Editing a nanobody against an EthD domain-containing protein

Our target is the EthD domain-containing protein from Gammaproteobacteria bacterium SG8_31: MVRFISCLRRREDISEVDFRRYWDADEFADLVTRMARTVGAEHYQFKRTLVVEANENIQRMRGGAAPFDGIIEYWFSGRIAKLDELLEIPSTRQVLSDMNEYQAQFVDISRSCGFFTEG

Our starting binder is this nanobody, numbered sequentially rather than by an antibody scheme: EVQLQASGGGFVQPGGSLRLSCAASGYIDKYLLMGWFRQAPGKEREFVSAINLITPDITYYADSVKGRFTISRDNSKNTVYLQMNSLRAEDTATYYCAPGRMPLRAREPEYYEYWGQGTQVTVSS

Predicted starting complex, target first:
Amino acid sequence: MVRFISCLRRREDISEVDFRRYWDADEFADLVTRMARTVGAEHYQFKRTLVVEANENIQRMRGGAAPFDGIIEYWFSGRIAKLDELLEIPSTRQVLSDMNEYQAQFVDISRSCGFFTEG
Amino acid sequence: EVQLQASGGGFVQPGGSLRLSCAASGYIDKYLLMGWFRQAPGKEREFVSAINLITPDITYYADSVKGRFTISRDNSKNTVYLQMNSLRAEDTATYYCAPGRMPLRAREPEYYEYWGQGTQVTVSS
């Protein structure tokens, strides 16, 4: 089992309240579901980072970067190379394009990242 | 409950201007868009313009109105405006405003609801 994790950071001109409005909207849930389906994910979830003092305290104590504002996770049993093949399919490219367009409204792509992990 | 009131229509000569207003009452925080649509007699309702209620520099226009119409929002009054300049006879229609939930479907009327009473715009010599 392999996991893909997308770590998303809020645009500086978008408040936490407004980030939540985009995140909780039906259109975002639909996009995550469509993405999971088109890439053949067995499981997926997406979660906003809690806005709590504990997160700030951990950052201060560790001296680390600010937490991401939300994450999306996909679980796969297939090979990563299979995903490259799926991305050449026009319907998959459309879902990716739609997700990128939606996220650009409230996500700072340049300060966000995505990566594969062990499951 | 959400209620919308479109206003500002009227009779104007070609080349004239009008400003439409869409005032919303009730809780619209679930909606990411406010859209303007129009319907002429015997025709289907067509998209005119929409504005993102959170990121209001994100705006949408039908090709037929681009450059002539400007959509804007006044957050302090919870009101969306449509400034219509260089009006033409083909702009004659009833104009409706409605909130929408899906920015990627901003041009599609089925993703809007709580359609209020329209306001009539008539452009004639």
């Amino acid at each position: 089992m392999v996991r893909f994790i997308s770590c998303l950071r809020r645009r500086e001109d978008i408040s936490e309240v407004d980030f939540r409005r985009y995140w909780d909207a039906d259109e975002f849930a639909d996009l995550v579901t469509r993405m999971a389906r088109t890439v053949g994910a067995e499981h997926y979830q997406f979660k906003r980072t809690l806005v709590v003092e504990a997160n700030e305290n951990i950052q201060r104590m560790r001296g680390g970067a600010a937490p991401f504002d939300g994450i999306i996770e996909y679980w796969f049993s297939g090979r990563i190379a299979k995903l490259d093949e799926l991305l050449e399919i026009p319907s998959t490219r459309q879902v990716l394009s739609d997700m990128n367009e939606y996220q650009a409204q409230f996500v700072d792509i340049s300060r966000s990242c995505g990566f594969f992990t062990e499951g | 409950e959400v209620q919308l009131q479109a206003s500002g229509g009227g009779f104007v000569q070609p080349g004239g201007s009008l400003r439409l207003s869409c005032a919303a009452s009730g809780y619209i925080d679930k909606y990411l868009l406010m859209g303007w649509f129009r319907q002429a007699p015997g025709k289907e309702r067509e998209f005119v313009s929409a504005i993102n209620l959170i990121t209001p520099d994100i705006t949408y226009y039908a090709d037929s109105v681009k450059g002539r119409f400007t959509i804007s929002r006044d957050n302090s009054k919870n009101t969306v405006y449509l400034q219509m300049n260089s009006l033409r006879a083909e702009d004659t229609a009833t104009y409706y405003c409605a909130p929408g939930r899906m920015p990627l479907r901003a041009r599609e009327p089925e993703y809007y609801e709580y359609w209020g009473q329209g306001t009539q715009v008539t452009v004639s010599s």

The structures and binding effects you'll meet are all computed predictions, and experiments might tell a different story.

Design 1. Introduce L104V into the binder's CDR3 loop and what you get is a large decline in predicted binding. Leu104 lies against the target's Glu27, Leu31, Asp98, Glu101 and Tyr102, and its backbone hydrogen-bonds to Glu27. With valine, the binder can't be placed reliably on the target. Valine is a carbon shorter and branches next to the backbone, so I suspect it can't fill the same space. The starting sequence remains our baseline.

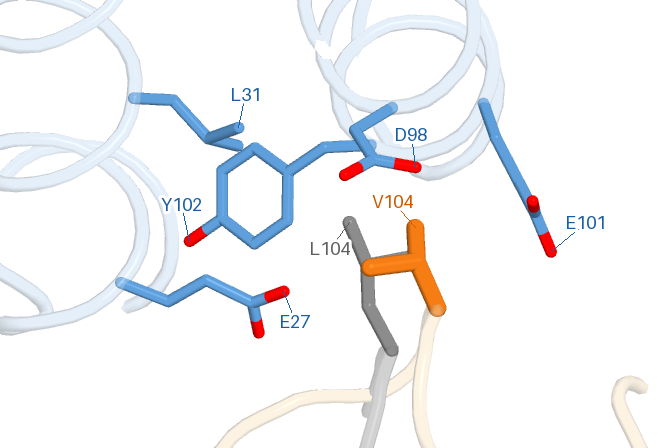
L104V beside target Glu27, Leu31, Asp98, Glu101 and Tyr102, with the old side chain in gray, the new one in orange and target residues in blue. Here and below, any dashes link polar atoms that lie close in one sampled model; only those that persist from model to model count as bonds in the text.

Design 2. M102F, also in CDR3, leaves the binder's predicted hold on the target tighter than the baseline's. Methionine touches only the target's Glu27, while phenylalanine rests against both Asp26 and Glu27. Even acidic residues have carbon atoms to pack against, and a broad ring plausibly covers more of them. We carry Phe102 forward.

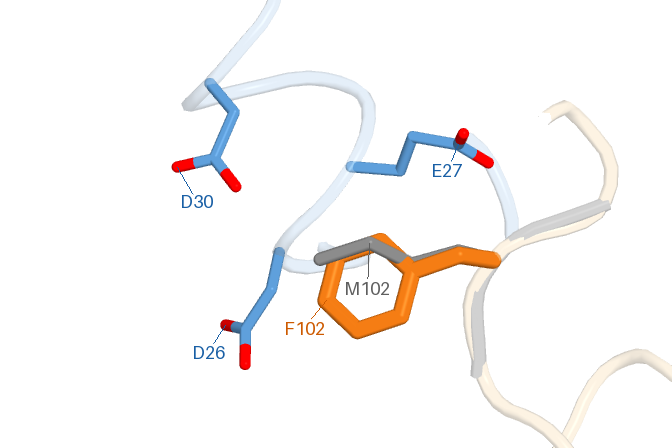
M102F with target Asp26, Glu27 and Asp30.

Design 3. Here's my read on L104I: probably a large loss in affinity, going by the prediction. Isoleucine keeps the backbone hydrogen bond and most of leucine's neighbours but loses the target's Leu31, and a new contact between binder Pro103 and target Tyr102 doesn't compensate. Leucine and isoleucine are the same size, which suggests that where the side chain branches matters. We keep leucine.

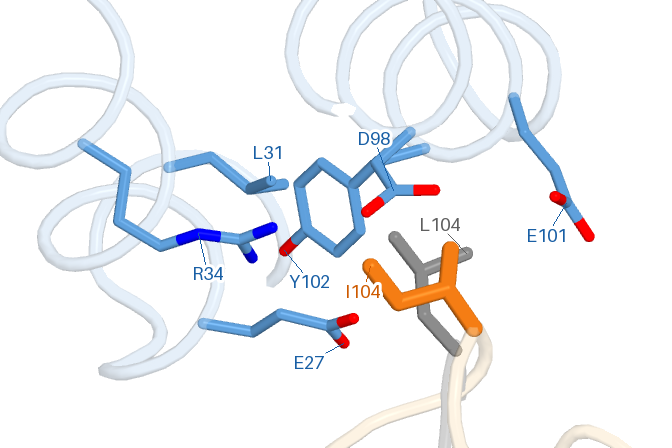
L104I among target Glu27, Leu31, Arg34, Asp98, Glu101 and Tyr102.

Design 4. Put I54S into CDR2 and you get a decline in modelled binding. Ile54 sits against the target's Asp18, Arg21 and Tyr22. Serine gives up Arg21 and adds a hydrogen bond to Asp18. Elsewhere, binder Asp29 gains a salt bridge to target Arg21, and binder Thr55 meets target Ile14. Those additions seem to be worth less than isoleucine's nonpolar bulk, and the baseline stands.

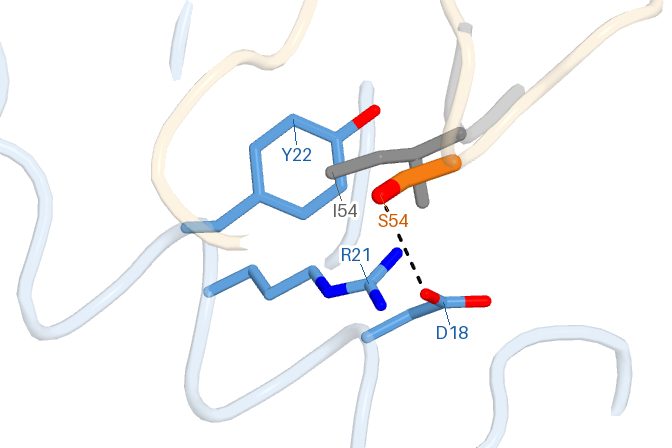
I54S with target Asp18, Arg21 and Tyr22.

Design 5. F102G leaves the computed hold much looser than the baseline's. The ring that covers the target's Asp26 and Glu27 is gone, and no dependable binding arrangement emerges. Glycine both removes the side chain and frees the backbone, so lost packing and a floppier CDR3 could each contribute. Phe102 stays.

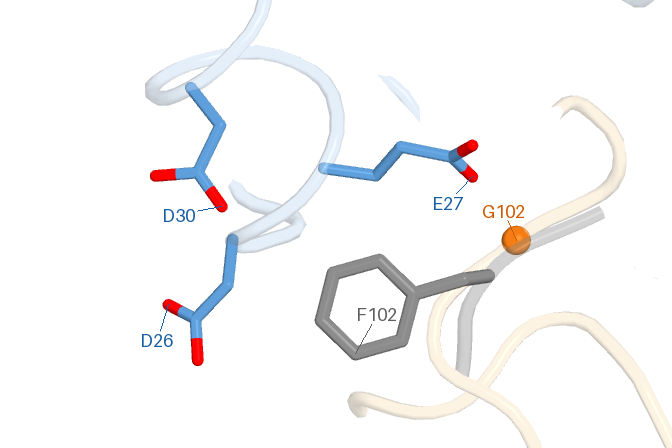
F102G beside target Asp26, Glu27 and Asp30.

Design 6. My read on I28T, in CDR1: probably no real difference in predicted affinity. Ile28 only grazes the target's Arg21, and threonine makes no lasting contact, although binder Asp29 now leans on that arginine. Position 28 appears to contribute little either way, so we stay with the baseline.

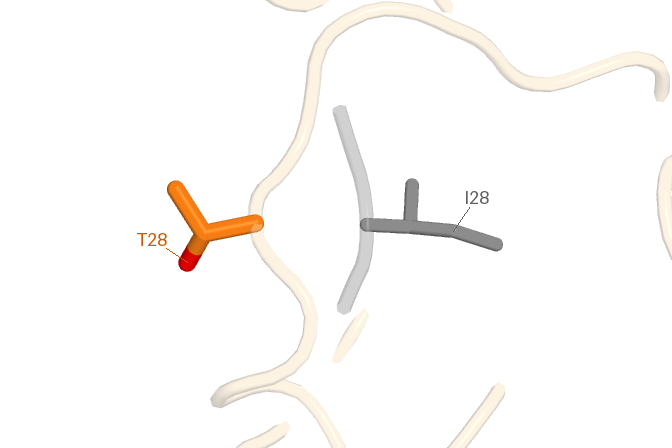
I28T, with no target residue near enough to be drawn.

Design 7. Introduce I58Q in CDR2 and what you get is weaker predicted binding. Both isoleucine and glutamine lie against the target's Gln105, so the contacts don't explain the difference. Perhaps a flexible, polar side chain pays more to settle there. We retain Ile58.

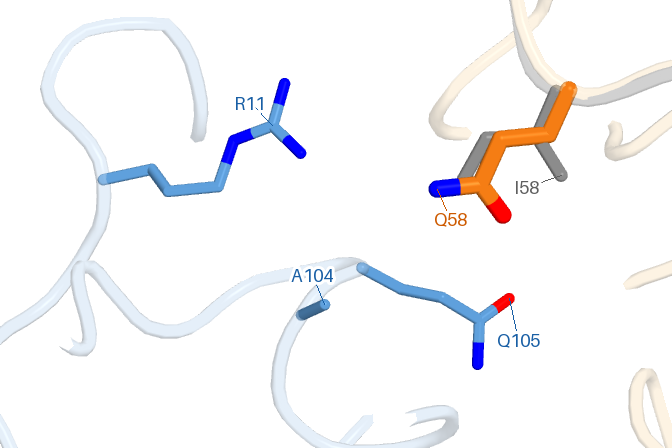
I58Q with target Arg11, Ala104 and Gln105.

Design 8. I58S leaves the modelled grip far looser than the baseline's. Where isoleucine reaches the target's Gln105, serine has no consistent partner. Taken with the glutamine result, this suggests that polarity is costly here, and more so when the side chain is also small. We drop the edit.

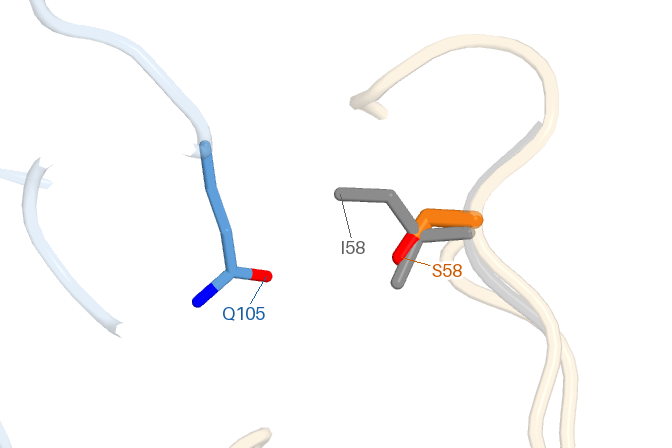
I58S beside target Gln105.

Design 9. Here's how I read R101N, in CDR3: the prediction points to a loss in affinity. The binder's Arg101 forms a salt bridge with the target's Asp26. Asparagine, shorter and neutral, merely brushes target Ala25 and Glu27. Binder Pro103 picks up target Tyr102, but the missing charge pair likely matters more. Arginine stays.

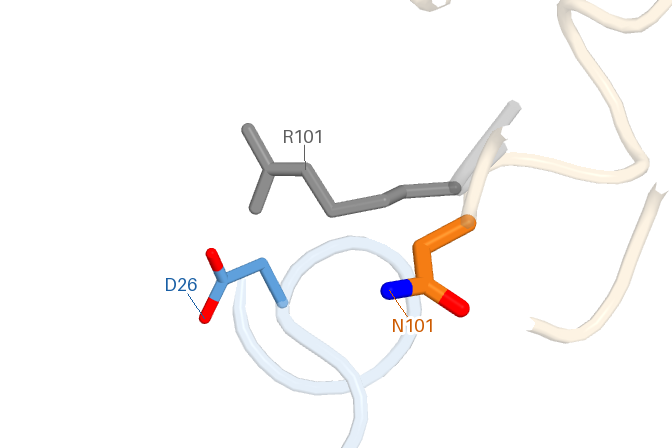
R101N with target Asp26.

Design 10. Make the edit F102S and you get a steep decline in computed binding. Phenylalanine's packing against target Asp26 and Glu27 gives way to a complex too uncertain to interpret. Serine restrains the backbone more than glycine does, so the missing bulk now looks like a better explanation than flexibility alone. The baseline is unchanged.

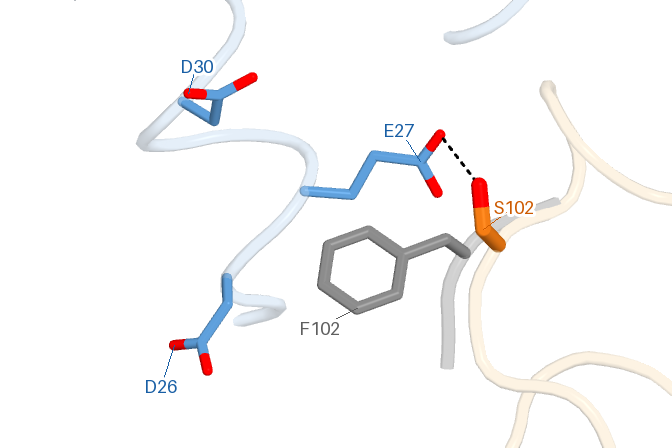
F102S alongside target Asp26, Glu27 and Asp30.

Design 11. I54T leaves the expected hold much looser than the baseline's. Threonine is branched like isoleucine, but it is smaller and brings a hydroxyl to the spot facing target Asp18, Arg21 and Tyr22. The binder finds no convincing placement. That fits a need for nonpolar bulk, though the contacts can't tell us why threonine fares worse than serine. We keep Ile54.

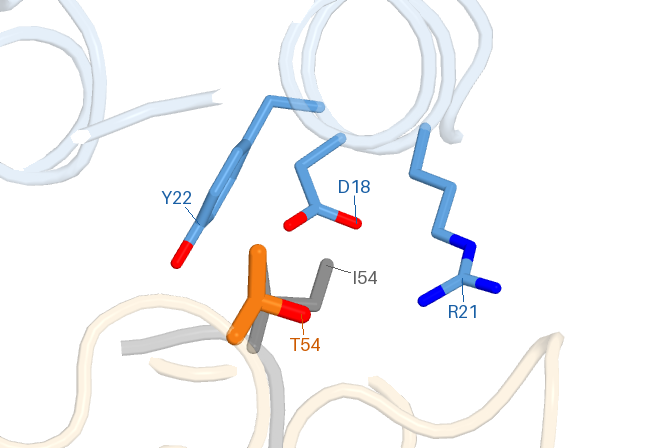
I54T beside target Asp18, Arg21 and Tyr22.

Design 12. My read on T55I, in CDR2: probably a major loss in modelled affinity. In the baseline, Thr55 hydrogen-bonds to the target's Tyr22 and to the backbone of its Gln105. Isoleucine's side chain can make neither bond, and the binder's position becomes uncertain. I infer that position 55 needs a polar group, unlike its neighbour at 54. We set the edit aside.

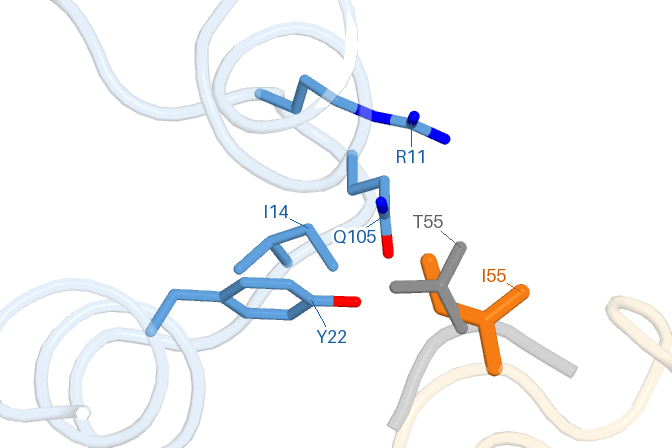
T55I with target Arg11, Ile14, Tyr22 and Gln105.

Design 13. Introduce L104R and what you get is a sharp fall in predicted binding. Leucine's neighbours include the target's Glu27, Asp98 and Glu101, so you might expect a positive charge to be welcome. Yet arginine yields no trustworthy complex. As with valine and isoleucine, the likely issue is fit, with this site preferring leucine's shape despite the surrounding acids. Leu104 remains.

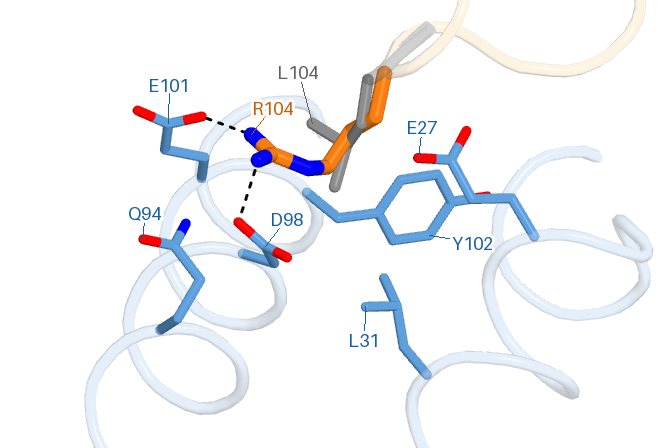
L104R among target Glu27, Leu31, Gln94, Asp98, Glu101 and Tyr102.

Design 14. R105W, in CDR3, leaves the predicted grip far looser than the baseline's. The binder's Arg105 sits near the target's Arg34, a pairing that should be repulsive. Tryptophan removes that like charge, but the binder no longer has a well-defined position. The contacts don't explain this, although the rigid double ring may simply be too bulky. We hold on to Arg105.

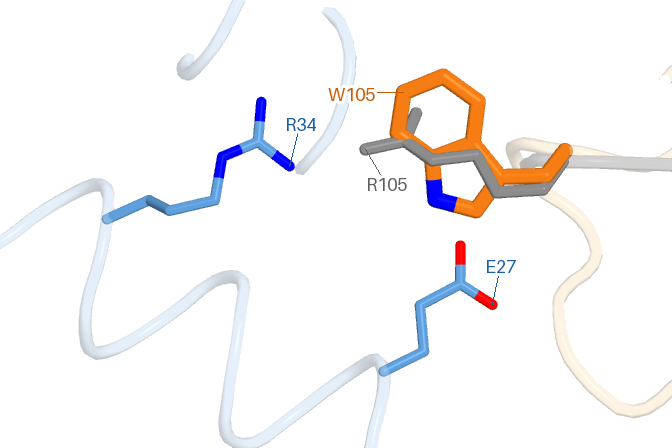
R105W with target Glu27 and Arg34.

Design 15. Here's my read on F102D: probably a large loss in computed affinity. We trade the ring lying on target Asp26 and Glu27 for a short, negatively charged side chain, and no reliable arrangement results. Repulsion from those acids plausibly adds to the cost of lost packing. The baseline stands.

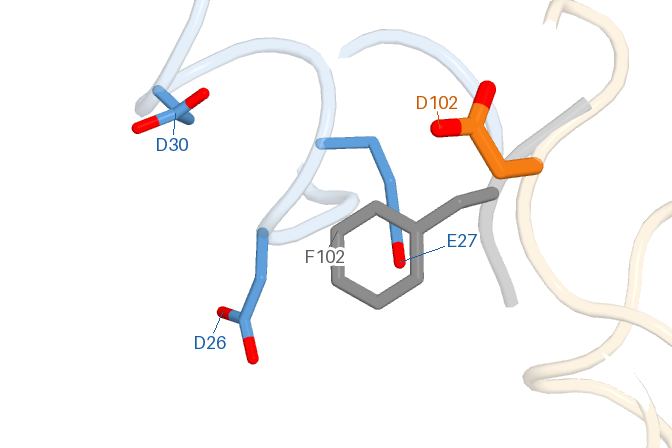
F102D next to target Asp26, Glu27 and Asp30.

Design 16. Bring in F102H and you get a large decline in modelled binding. Histidine still touches the target's Glu27 but loses Asp26, while binder Pro103 gains contact with target Tyr102. So a ring alone doesn't seem sufficient. Methionine and phenylalanine, the two large nonpolar residues, appear to suit this position best, and we continue with phenylalanine.

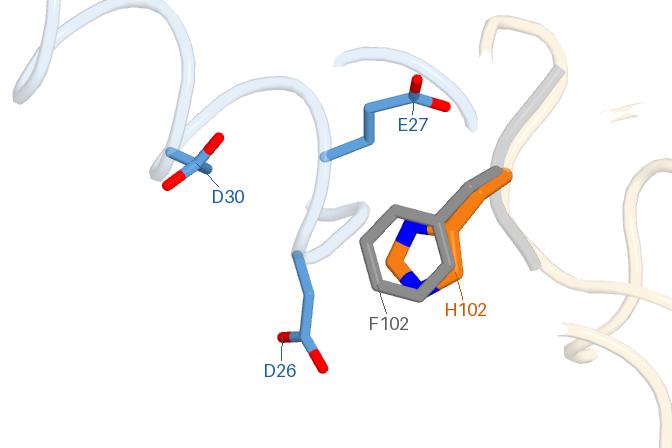
F102H with target Asp26, Glu27 and Asp30.

Design 17. T55Q leaves the predicted hold tighter than the baseline's. Glutamine preserves threonine's hydrogen bonds to target Tyr22 and the Gln105 backbone, and it adds packing against target Ile14. Meanwhile the binder's Asn52 loses its hydrogen bond to target Gln105, and binder Ile58 and Pro103 lose touch with that same residue. A longer reach with the polar bonds intact apparently outweighs those losses. Gln55 joins Phe102 in the baseline.

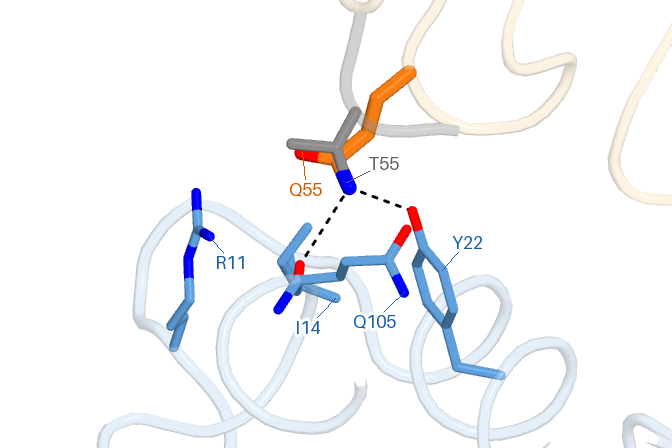
T55Q beside target Arg11, Ile14, Tyr22 and Gln105.

Design 18. My read on D29Y, in CDR1: probably a gain in affinity, according to the prediction. Asp29 contributes only a hydrogen bond from its backbone to the target's Arg21. Tyrosine keeps that bond, lies against target Arg21 and Asp24, and hydrogen-bonds to Asp24. The benefit likely comes from putting the side chain to work, and perhaps from removing a negative charge near an acid. We keep Tyr29.

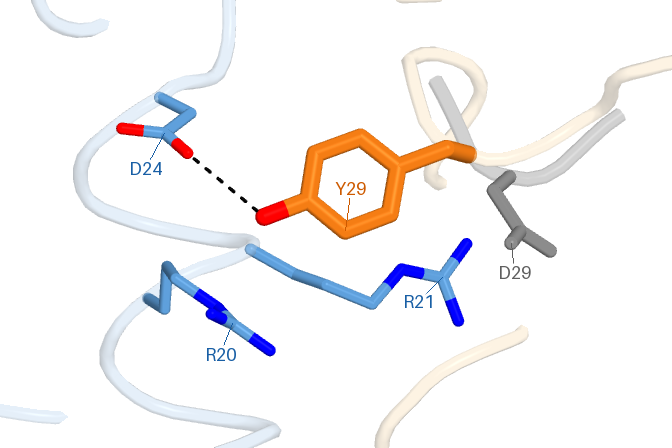
D29Y with target Arg20, Arg21 and Asp24.

The best design overall combines M102F, T55Q and D29Y. It is predicted to bind far better than the starting nanobody, with a confidently modelled interface.

Here is its sequence: EVQLQASGGGFVQPGGSLRLSCAASGYIYKYLLMGWFRQAPGKEREFVSAINLIQPDITYYADSVKGRFTISRDNSKNTVYLQMNSLRAEDTATYYCAPGRFPLRAREPEYYEYWGQGTQVTVSS

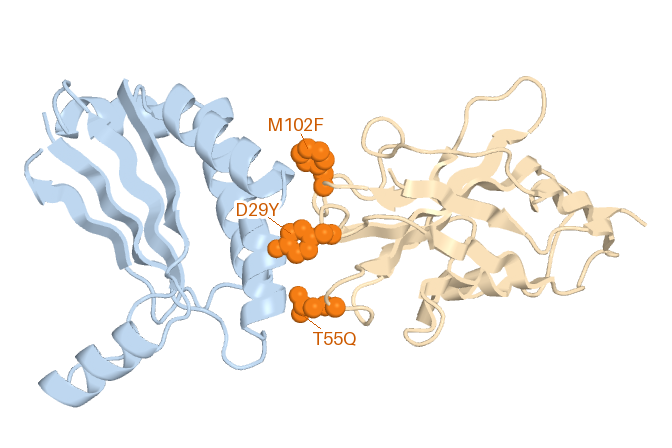
The whole final complex, with the target in pale blue, the binder in pale orange and the side chains changed by D29Y, T55Q and M102F as orange spheres.

So what does this target want from a binder? In CDR3, the predictions favor arginine at 101 to pair with target Asp26, and a large nonpolar side chain at 102, preferably phenylalanine, to cover target Asp26 and Glu27. At 104 they favor leucine, which in the final complex lies against target Glu27, Asp98, Glu101 and Tyr102. Its contact with target Leu31 is no longer evident there, so its overall shape may matter more than that one contact.

In CDR2, they favor isoleucine at 54, against target Asp18, Arg21 and Tyr22, and a hydrogen-bonding side chain at 55, where glutamine also reaches target Ile14. Isoleucine is preferred at 58 too, though that comparison comes before Gln55 arrives and the Ile58 contact disappears. In CDR1, they favor tyrosine at 29 to engage target Arg21 and Asp24, while position 28 tolerates threonine. Binder Lys30 also forms a salt bridge with target Asp26 in the final complex, but no edit tests its importance.

As for what to avoid, the predictions argue against small or polar residues at binder positions 54, 58 and 102, against giving up the hydrogen bonds at 55 or the charge at 101, and against valine, isoleucine or arginine at 104. They also disfavor tryptophan at 105, even though it removes a like charge. This target surface is rich in charged residues, yet much of its predicted preference is for well-fitted nonpolar side chains, supported by a few well-placed polar bonds.